Shaping a minibinder for a mycobacterial DUF3558 protein

How can a small helical protein cover a surface that is partly oily and partly charged? The site on this DUF3558 family protein from Mycobacteriaceae mixes aromatic and aliphatic side chains with acidic and basic ones, so a binder has to bury the former without stranding the latter. All structures and outcomes here are computed: a prediction of the interface decides each effect, with no laboratory measurement behind it.

Target sequence: MTVRRALGSGLALLLVAVGCGTGATTPPDPPAAGAGFRSGECNRVSDAEVVAAAQSAYTRKVDNDVGCFWQEDAAIGSVGLGSGISTWWYRGSTLAAERELESAVGRTVEELTLRGNKAFRAHDDNACSVYVAKGADVIAWSVSTLDPSALPDLCSIVDRLAQATQDRVN

Starting minibinder: VSEAYKEMAKDVYAKLVRAFEEYGIDPSEFTYENFSENITDEELEELFKKLFGGGKLTKEQAKEVHDKFKKKQ

Predicted starting complex, target first:
Amino acid sequence: MTVRRALGSGLALLLVAVGCGTGATTPPDPPAAGAGFRSGECNRVSDAEVVAAAQSAYTRKVDNDVGCFWQEDAAIGSVGLGSGISTWWYRGSTLAAERELESAVGRTVEELTLRGNKAFRAHDDNACSVYVAKGADVIAWSVSTLDPSALPDLCSIVDRLAQATQDRVN
Amino acid sequence: VSEAYKEMAKDVYAKLVRAFEEYGIDPSEFTYENFSENITDEELEELFKKLFGGGKLTKEQAKEVHDKFKKKQ
């Protein structure tokens, strides 16, 4: 039996994987809506856009397998207690489940529509988050700070960033 | 935790519940009130760095946190 498919040019495909395909921005067709977080994309919002929305510089950024966050190391006289902005893509979650978590920590929840998608906002004096339904998933933007007077209105920050994500993710 | 750590505790709590659900650890006895009242500021900062800083809790670490801060039966 000729194992043509196993031996043919198929092995050359492994060599192509070493080529340019590992570029962070190269895939032109990300997975369909609800495919999840793509490392290096931060839900299609740039560092400069986060800085502009918050009017603040961040000294640390982490990109993990479900989100990105931007953190100040020392904003209000205490190391590790500065402001932070994050975005997450929660695979298989629902607005109801996310709302329950935010309510459990005592934040005020408001229903809204964002770019035609069901969403909610959760906030207290020091934080605001926006959660938007995306197919079978939920995309979130959050900001928190010990000094809300040092930033623009917190909910305005995350509304702006969440709108940018909704305009750009597929 | 102290008042200055209150928002961090809220954010860490949510991440912990998600980790428990991913690992099949029942979160029903793990309340924000009990967690926030019983975790020290130092412990909370350590968890925050782990959960937000590119690392992940192992299942064993998640079980340890769950057992330490869940409501006692």

Each mutant carries two swaps in the binder and is compared with the reference, the best design so far. Swaps are carried forward only when a mutant becomes the reference.

What does p.Lys15Tyr/p.Tyr32Ala do to the starting design?

Result: Computed binding goes down sharply. Binder Lys15 in helix 1 lies against target Trp88, whereas tyrosine finds no stable partner. In helix 2, Ala32 still touches target Val105, though with a much smaller side chain. Either swap could cost nonpolar packing, and a new hydrogen bond from binder Arg18 to target Tyr90 does not compensate.

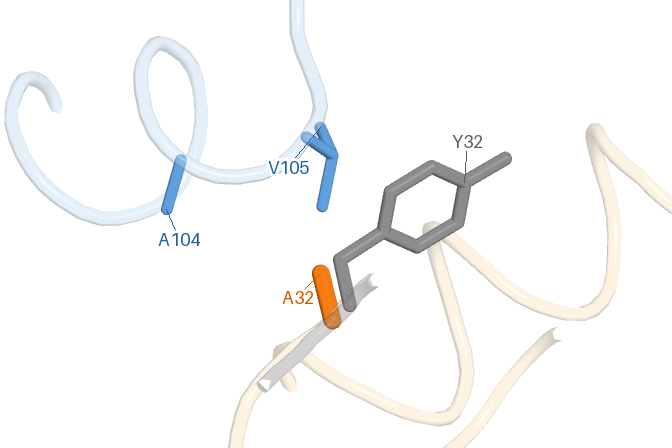
The p.Tyr32Ala swap near target Ala104 and Val105, with the old side chain gray, the new one orange and target residues blue. Here and below, any dashes link polar atoms that lie close in one sampled model; some don't hold up in repeat predictions, and the text doesn't count them.

How does p.Tyr5Ile/p.Glu7His, both in helix 1, fare?

Result: The predicted effect is negative. Binder Ile5 gains contact with target Ile76, His7 rests against target Asn126, Ser144, Thr145 and Leu146, and binder Asp11 hydrogen-bonds to target Ser144. However, the salt bridge from Glu7 to target Arg107 is gone, and it may be worth more than the added contacts.

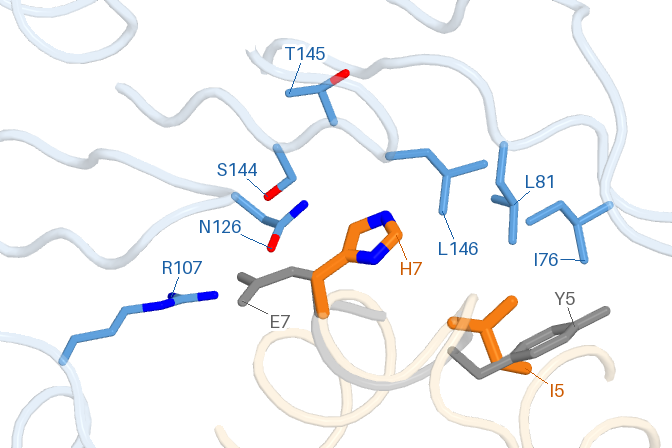
The p.Tyr5Ile/p.Glu7His swaps, with target Ile76, Arg107, Asn126 and Ser144.

What about p.Tyr5Leu/p.Glu45Ile, in helices 1 and 3?

Result: Predicted affinity is essentially unchanged. Binder position 5 has no lasting target contact with either side chain, and Ile45 gives up only the glancing touch of Glu45 on target Val79. Little is gained or lost.

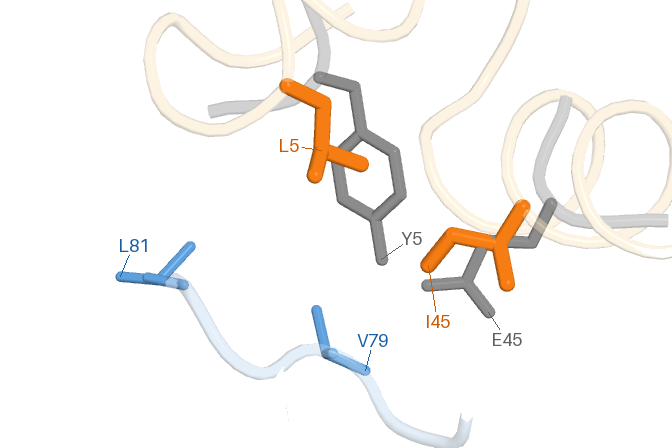
The p.Tyr5Leu/p.Glu45Ile swaps beside target Val79 and Leu81.

What follows from p.Glu7Asp/p.Tyr13Glu?

Result: The mutant comes out far behind in the prediction, with no reliable placement on the target. Aspartate shortens the binder side chain that pairs with target Arg107, while Glu13 puts a charge where tyrosine covers target Val105. A carboxylate is likely a poor partner for that nonpolar spot.

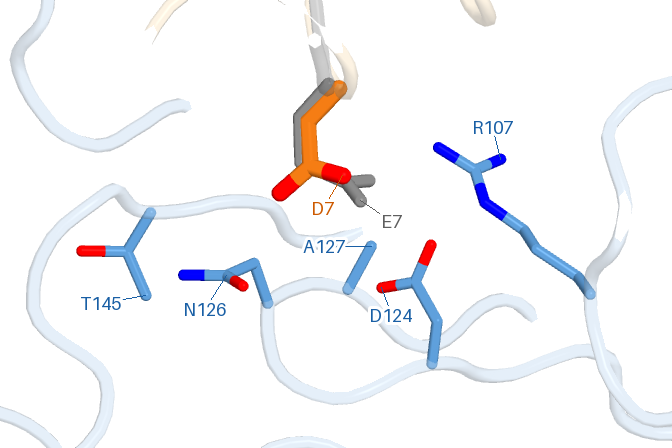
The p.Glu7Asp swap overlaid on the reference pose, near target Arg107, Asp124 and Asn126.

How does helix 1 respond to p.Tyr13Leu/p.Arg18Glu?

Result: Predicted affinity is much lower, and the docking becomes uncertain. In the reference, binder Arg18 lies along target Tyr90 and Leu101 and forms a salt bridge with target Glu98. Glutamate would turn that attraction into repulsion, although losing the Tyr13 ring beside target Val105 may also matter.

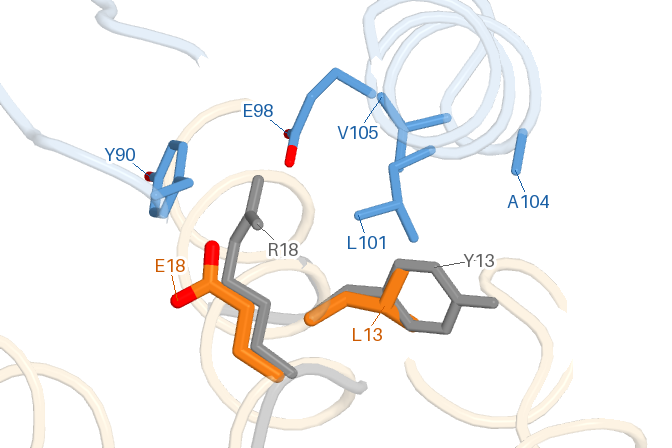
The p.Tyr13Leu/p.Arg18Glu swaps superimposed on the reference pose, with target Tyr90, Glu98, Leu101 and Val105.

What is the effect of p.Met8Ile/p.Lys10Leu?

Result: The predicted effect is strongly negative, and no dependable pose emerges. Binder Met8 only grazes target Gly80, but Lys10 does two jobs: its chain rests on target Val105 and Arg107, and its charged tip pairs with target Asp124. Leucine could do only the first.

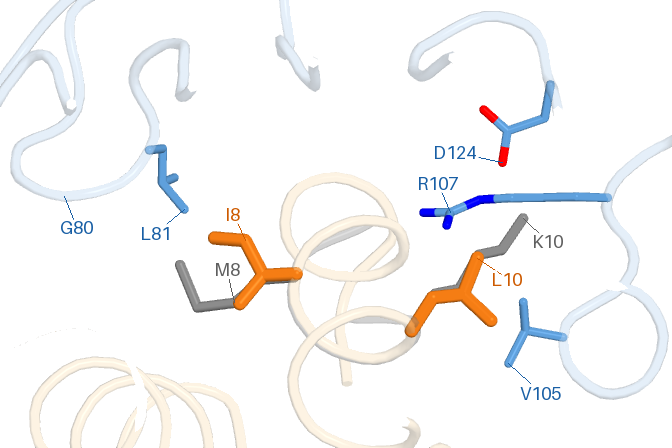
The p.Met8Ile/p.Lys10Leu swaps placed on the reference pose, near target Gly80, Val105, Arg107 and Asp124.

What happens with two charge reversals, p.Lys10Glu/p.Lys15Glu?

Result: Computed binding goes down steeply, leaving the binder's position unresolved. Glu10 might seem suited to target Arg107, but it would also face the acidic target Asp124. Glu15 meanwhile replaces the binder lysine that lies on target Trp88, so both swaps are suspects.

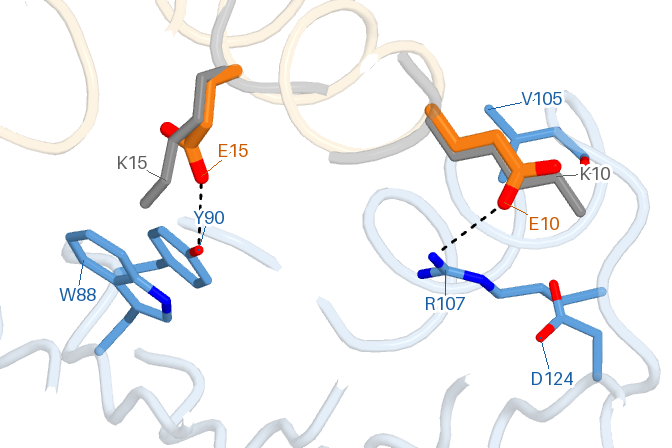
The p.Lys10Glu/p.Lys15Glu swaps, with target Trp88, Tyr90, Arg107 and Asp124.

Where does p.Glu7Lys/p.Lys10Gln leave the design?

Result: It comes out well behind in the prediction, without a trustworthy pose. Binder Lys7 would bring positive charge toward target Arg107, and neutral Gln10 cannot form a salt bridge with target Asp124. Two neighboring charge pairs are removed together.

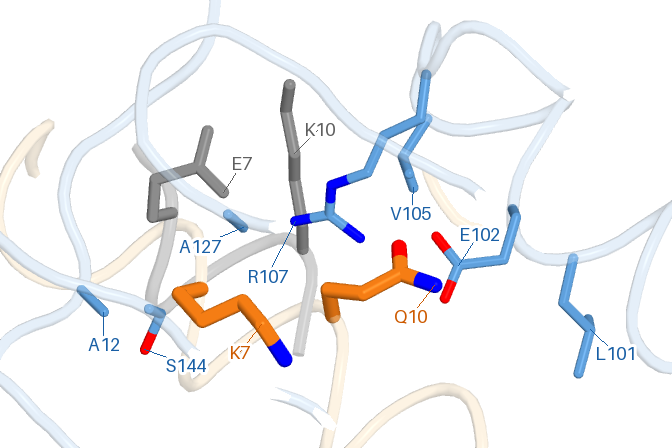
The p.Glu7Lys/p.Lys10Gln swaps among target Val105, Arg107, Ala127 and Ser144.

And p.Ala4Phe/p.Lys10Gln?

Result: Predicted affinity is again far lower, and the arrangement is uncertain. Binder Glu7 is retained this time, so losing the Lys10 charge is the common thread. Still, phenylalanine could crowd the spot where Ala4 brushes target Leu81 and Leu146.

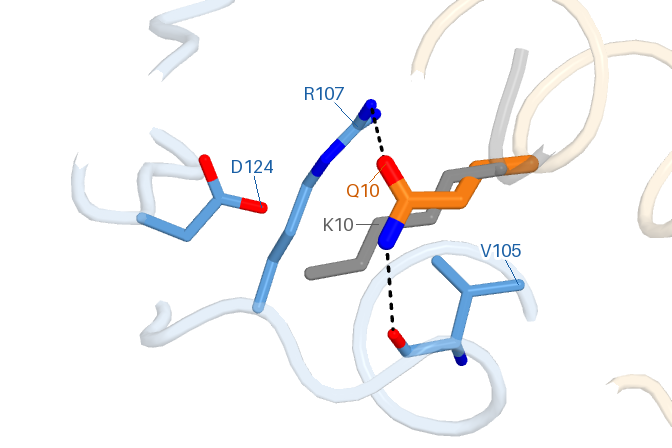
The p.Lys10Gln swap beside target Val105, Arg107 and Asp124.

What does p.Met8Glu/p.Tyr32Phe change?

Result: The predicted effect is roughly neutral. Binder Phe32 sits on target Val105 as tyrosine does, suggesting that the hydroxyl is dispensable. Glu8 stays at the margin, just reaching target Leu81. The hydrogen bond from binder Arg18 to target Tyr90 appears again.

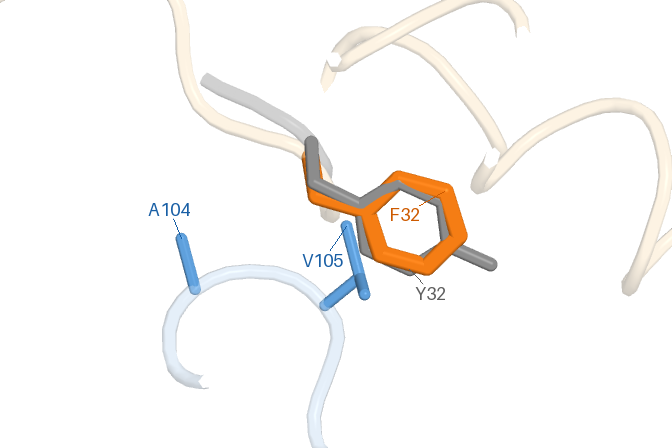
The p.Tyr32Phe swap next to target Ala104 and Val105.

How does p.Glu7Asp/p.Phe48Trp compare?

Result: Computed binding goes down. Binder Asp7 keeps the salt bridge to target Arg107 but leaves target Asn126. In helix 3, Phe48 only skims target Gln71, while Trp48 spreads over target Phe69, Gln71 and Ile76; binder Phe52 loses its contact with Phe69. The larger ring may simply displace its neighbor. Because Asp7 permits a pose here, Glu13 looks the likelier cause of the earlier collapse.

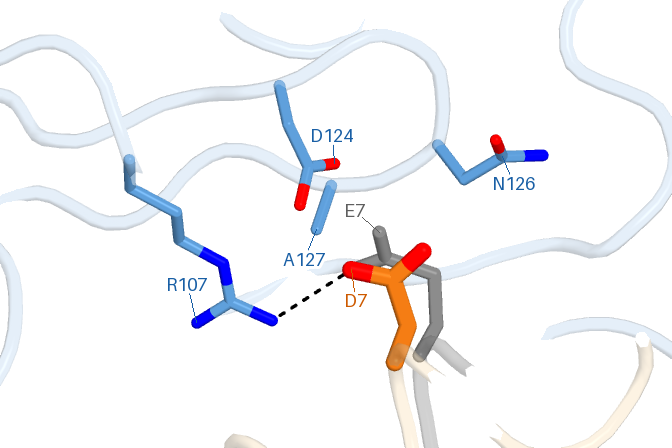
The p.Glu7Asp swap with target Arg107, Asp124, Asn126 and Ala127.

What comes of p.Tyr5Leu/p.Lys10Tyr?

Result: The predicted effect is large and negative, with no settled binding mode. Binder Leu5 is tolerated in an earlier mutant, which points to Tyr10. Its ring offers packing surface but no positive charge for target Asp124.

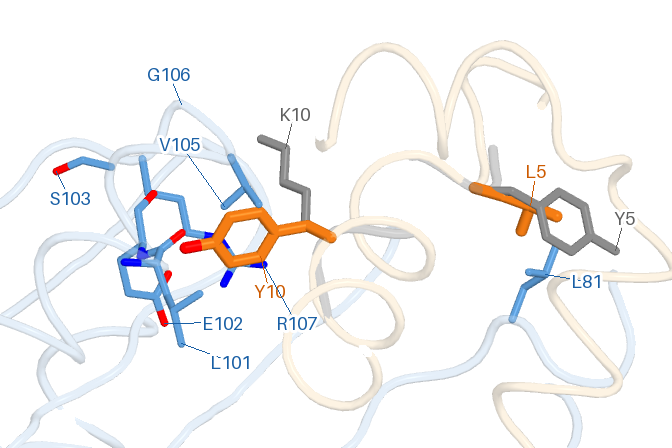
The p.Tyr5Leu/p.Lys10Tyr swaps overlaid on the reference pose, near target Leu81, Val105 and Arg107.

What do the adjacent swaps p.Glu21Arg/p.Glu22Lys do in helix 1?

Result: Predicted affinity is higher, and this mutant becomes the reference. Neither binder glutamate holds a target contact, but Arg21 forms a salt bridge with target Glu100, and binder Arg18 hydrogen-bonds to target Tyr90. Lys22 finds no steady partner. Making this end of the helix more positive plausibly suits the target's Glu98 and Glu100, though the two swaps are not tested apart.

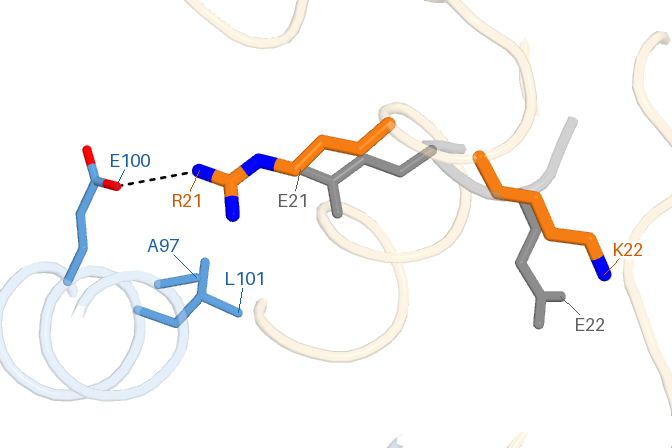
The p.Glu21Arg/p.Glu22Lys swaps beside target Ala97, Glu100 and Leu101.

How does this reference take p.Lys10Phe/p.Arg18Gln?

Result: It falls far behind in the prediction, and no convincing pose remains. Both binder positions lose their positive charge, and with it the means to form salt bridges with target Asp124 and Glu98. Glutamine also has less length to lay along target Tyr90 and Leu101.

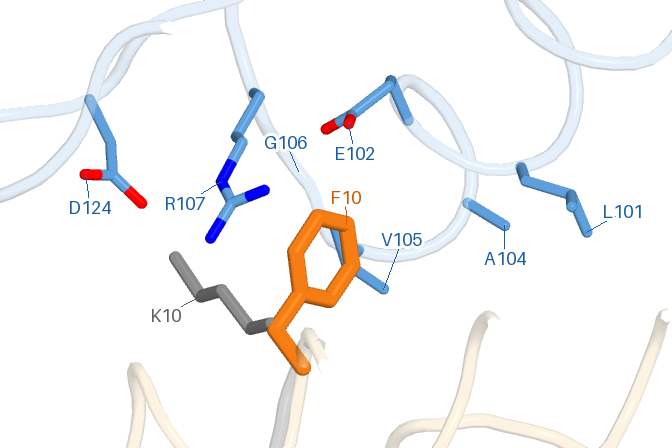
The p.Lys10Phe swap superimposed on the reference pose, with target Val105, Arg107 and Asp124.

What about p.Glu33Tyr/p.Phe52Leu, in helices 2 and 3?

Result: Computed binding holds about level. Binder Glu33 only brushes target Ala104, and tyrosine makes no lasting contact. Leu52 rests on target Trp88 as phenylalanine does, so that contact does not appear to need a ring.

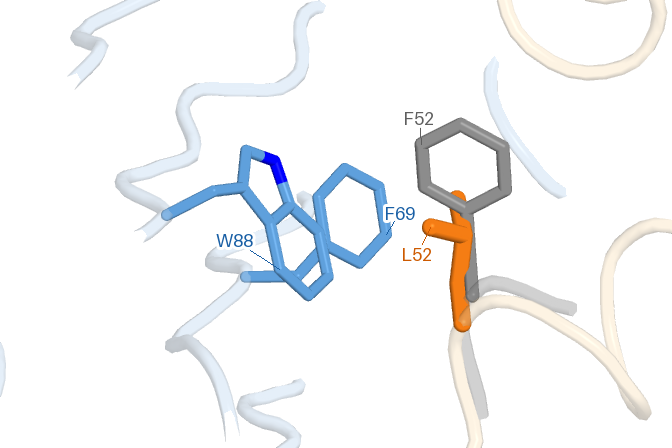
The p.Phe52Leu swap near target Phe69 and Trp88.

What is the outcome of p.Ala14Gly/p.Phe52Tyr?

Result: Computed binding goes up, and both swaps join the reference. Binder Tyr52 contacts target Phe69 as well as Trp88, where Phe52 in the preceding reference reaches only Trp88. Gly14 has less contact with target Leu101 than alanine, while binder Lys15 gains a hydrogen bond to target Tyr90. Removing the methyl group might let helix 1 settle differently, but neither swap can take sole credit.

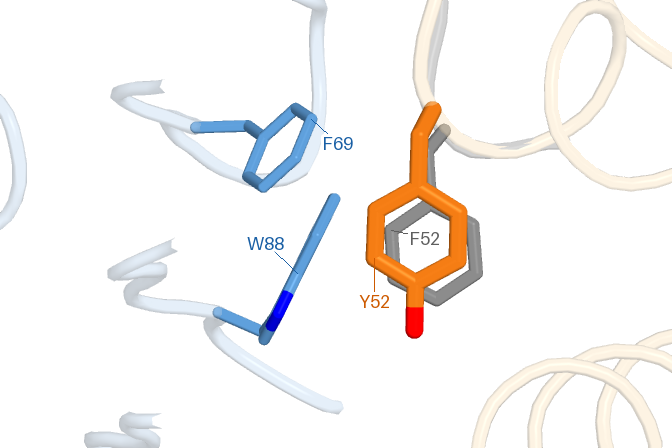
The p.Phe52Tyr swap with target Phe69 and Trp88.

How does p.Tyr13Ile/p.Glu45His perform?

Result: Predicted affinity is lower. Binder Ile13 scarcely reaches target Val105. In this reference, binder Glu45 lies against target Gly77 and hydrogen-bonds to the backbone of target Val79, and histidine keeps neither contact. Both losses could contribute, despite a new hydrogen bond from binder Asp11 to target Ser144.

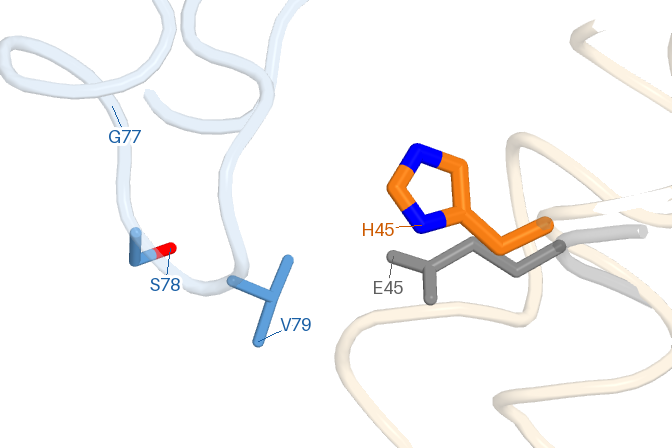
The p.Glu45His swap beside target Gly77, Ser78 and Val79.

What does p.Lys49Glu/p.Tyr52Val do in helix 3?

Result: The prediction is about even, so the reference stays. Binder Glu49 trades the lysine's contact with target Gly77 for a salt bridge to target Arg60 and packing on target Leu81. Val52 still touches target Phe69 and Trp88 and adds a backbone hydrogen bond with target Asn64, while binder Glu45 and Phe48 also reach Leu81. The contacts do not explain why these additions bring no gain.

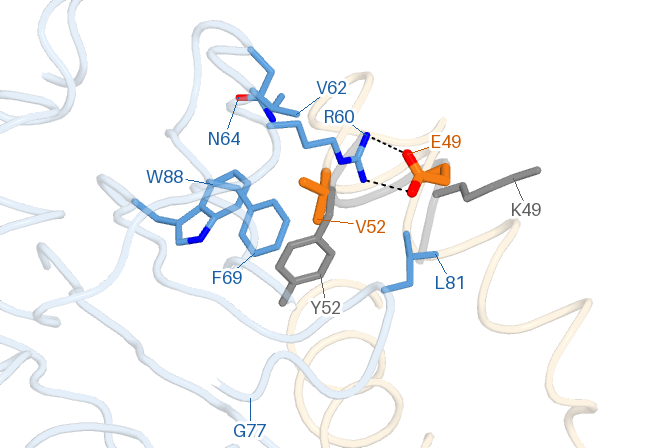
The p.Lys49Glu/p.Tyr52Val swaps, with target Arg60, Asn64, Phe69, Leu81 and Trp88.

The best design overall carries p.Ala14Gly/p.Glu21Arg/p.Glu22Lys/p.Phe52Tyr. It comes out far ahead of the start in the prediction, and its interface is modelled with confidence.

Final minibinder: VSEAYKEMAKDVYGKLVRAFRKYGIDPSEFTYENFSENITDEELEELFKKLYGGGKLTKEQAKEVHDKFKKKQ

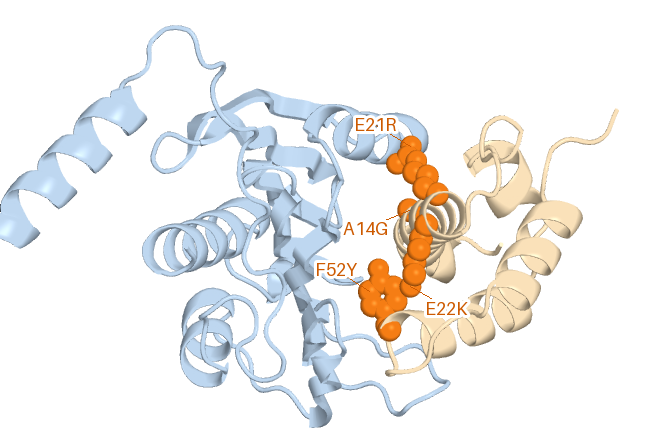
The whole final complex, with the target pale blue, the binder pale orange and the side chains that differ from the start as orange spheres.

The predictions favor a binder whose helix 1 matches the target's charges in order: Glu7 and Asp11 for target Arg107, Lys10 for target Asp124, Arg18 for target Glu98, and Arg21 for target Glu100. Every mutant that replaces Lys10 or Arg18 loses a reliable pose, although each also carries a second swap.

Around those charges, the predictions favor covering the target's nonpolar surface, with binder Tyr13 and an aromatic residue at 32 on target Val105, Val17 on target Leu101, and Lys15 against target Trp88 and Tyr90. In helix 3, binder position 52 suits a hydrophobic side chain for target Phe69 and Trp88; tyrosine, alongside Gly14, features in the best design, but smaller residues are tolerated. Binder Glu45 offers a hydrogen bond to the backbone of the target loop at Val79.

The changes to avoid, judging from these paired swaps, are removing or reversing the charges at binder positions 7, 10 and 18, shortening Glu7, replacing Tyr13 or Lys15, and enlarging Phe48. Extra contacts alone do not reliably raise predicted affinity.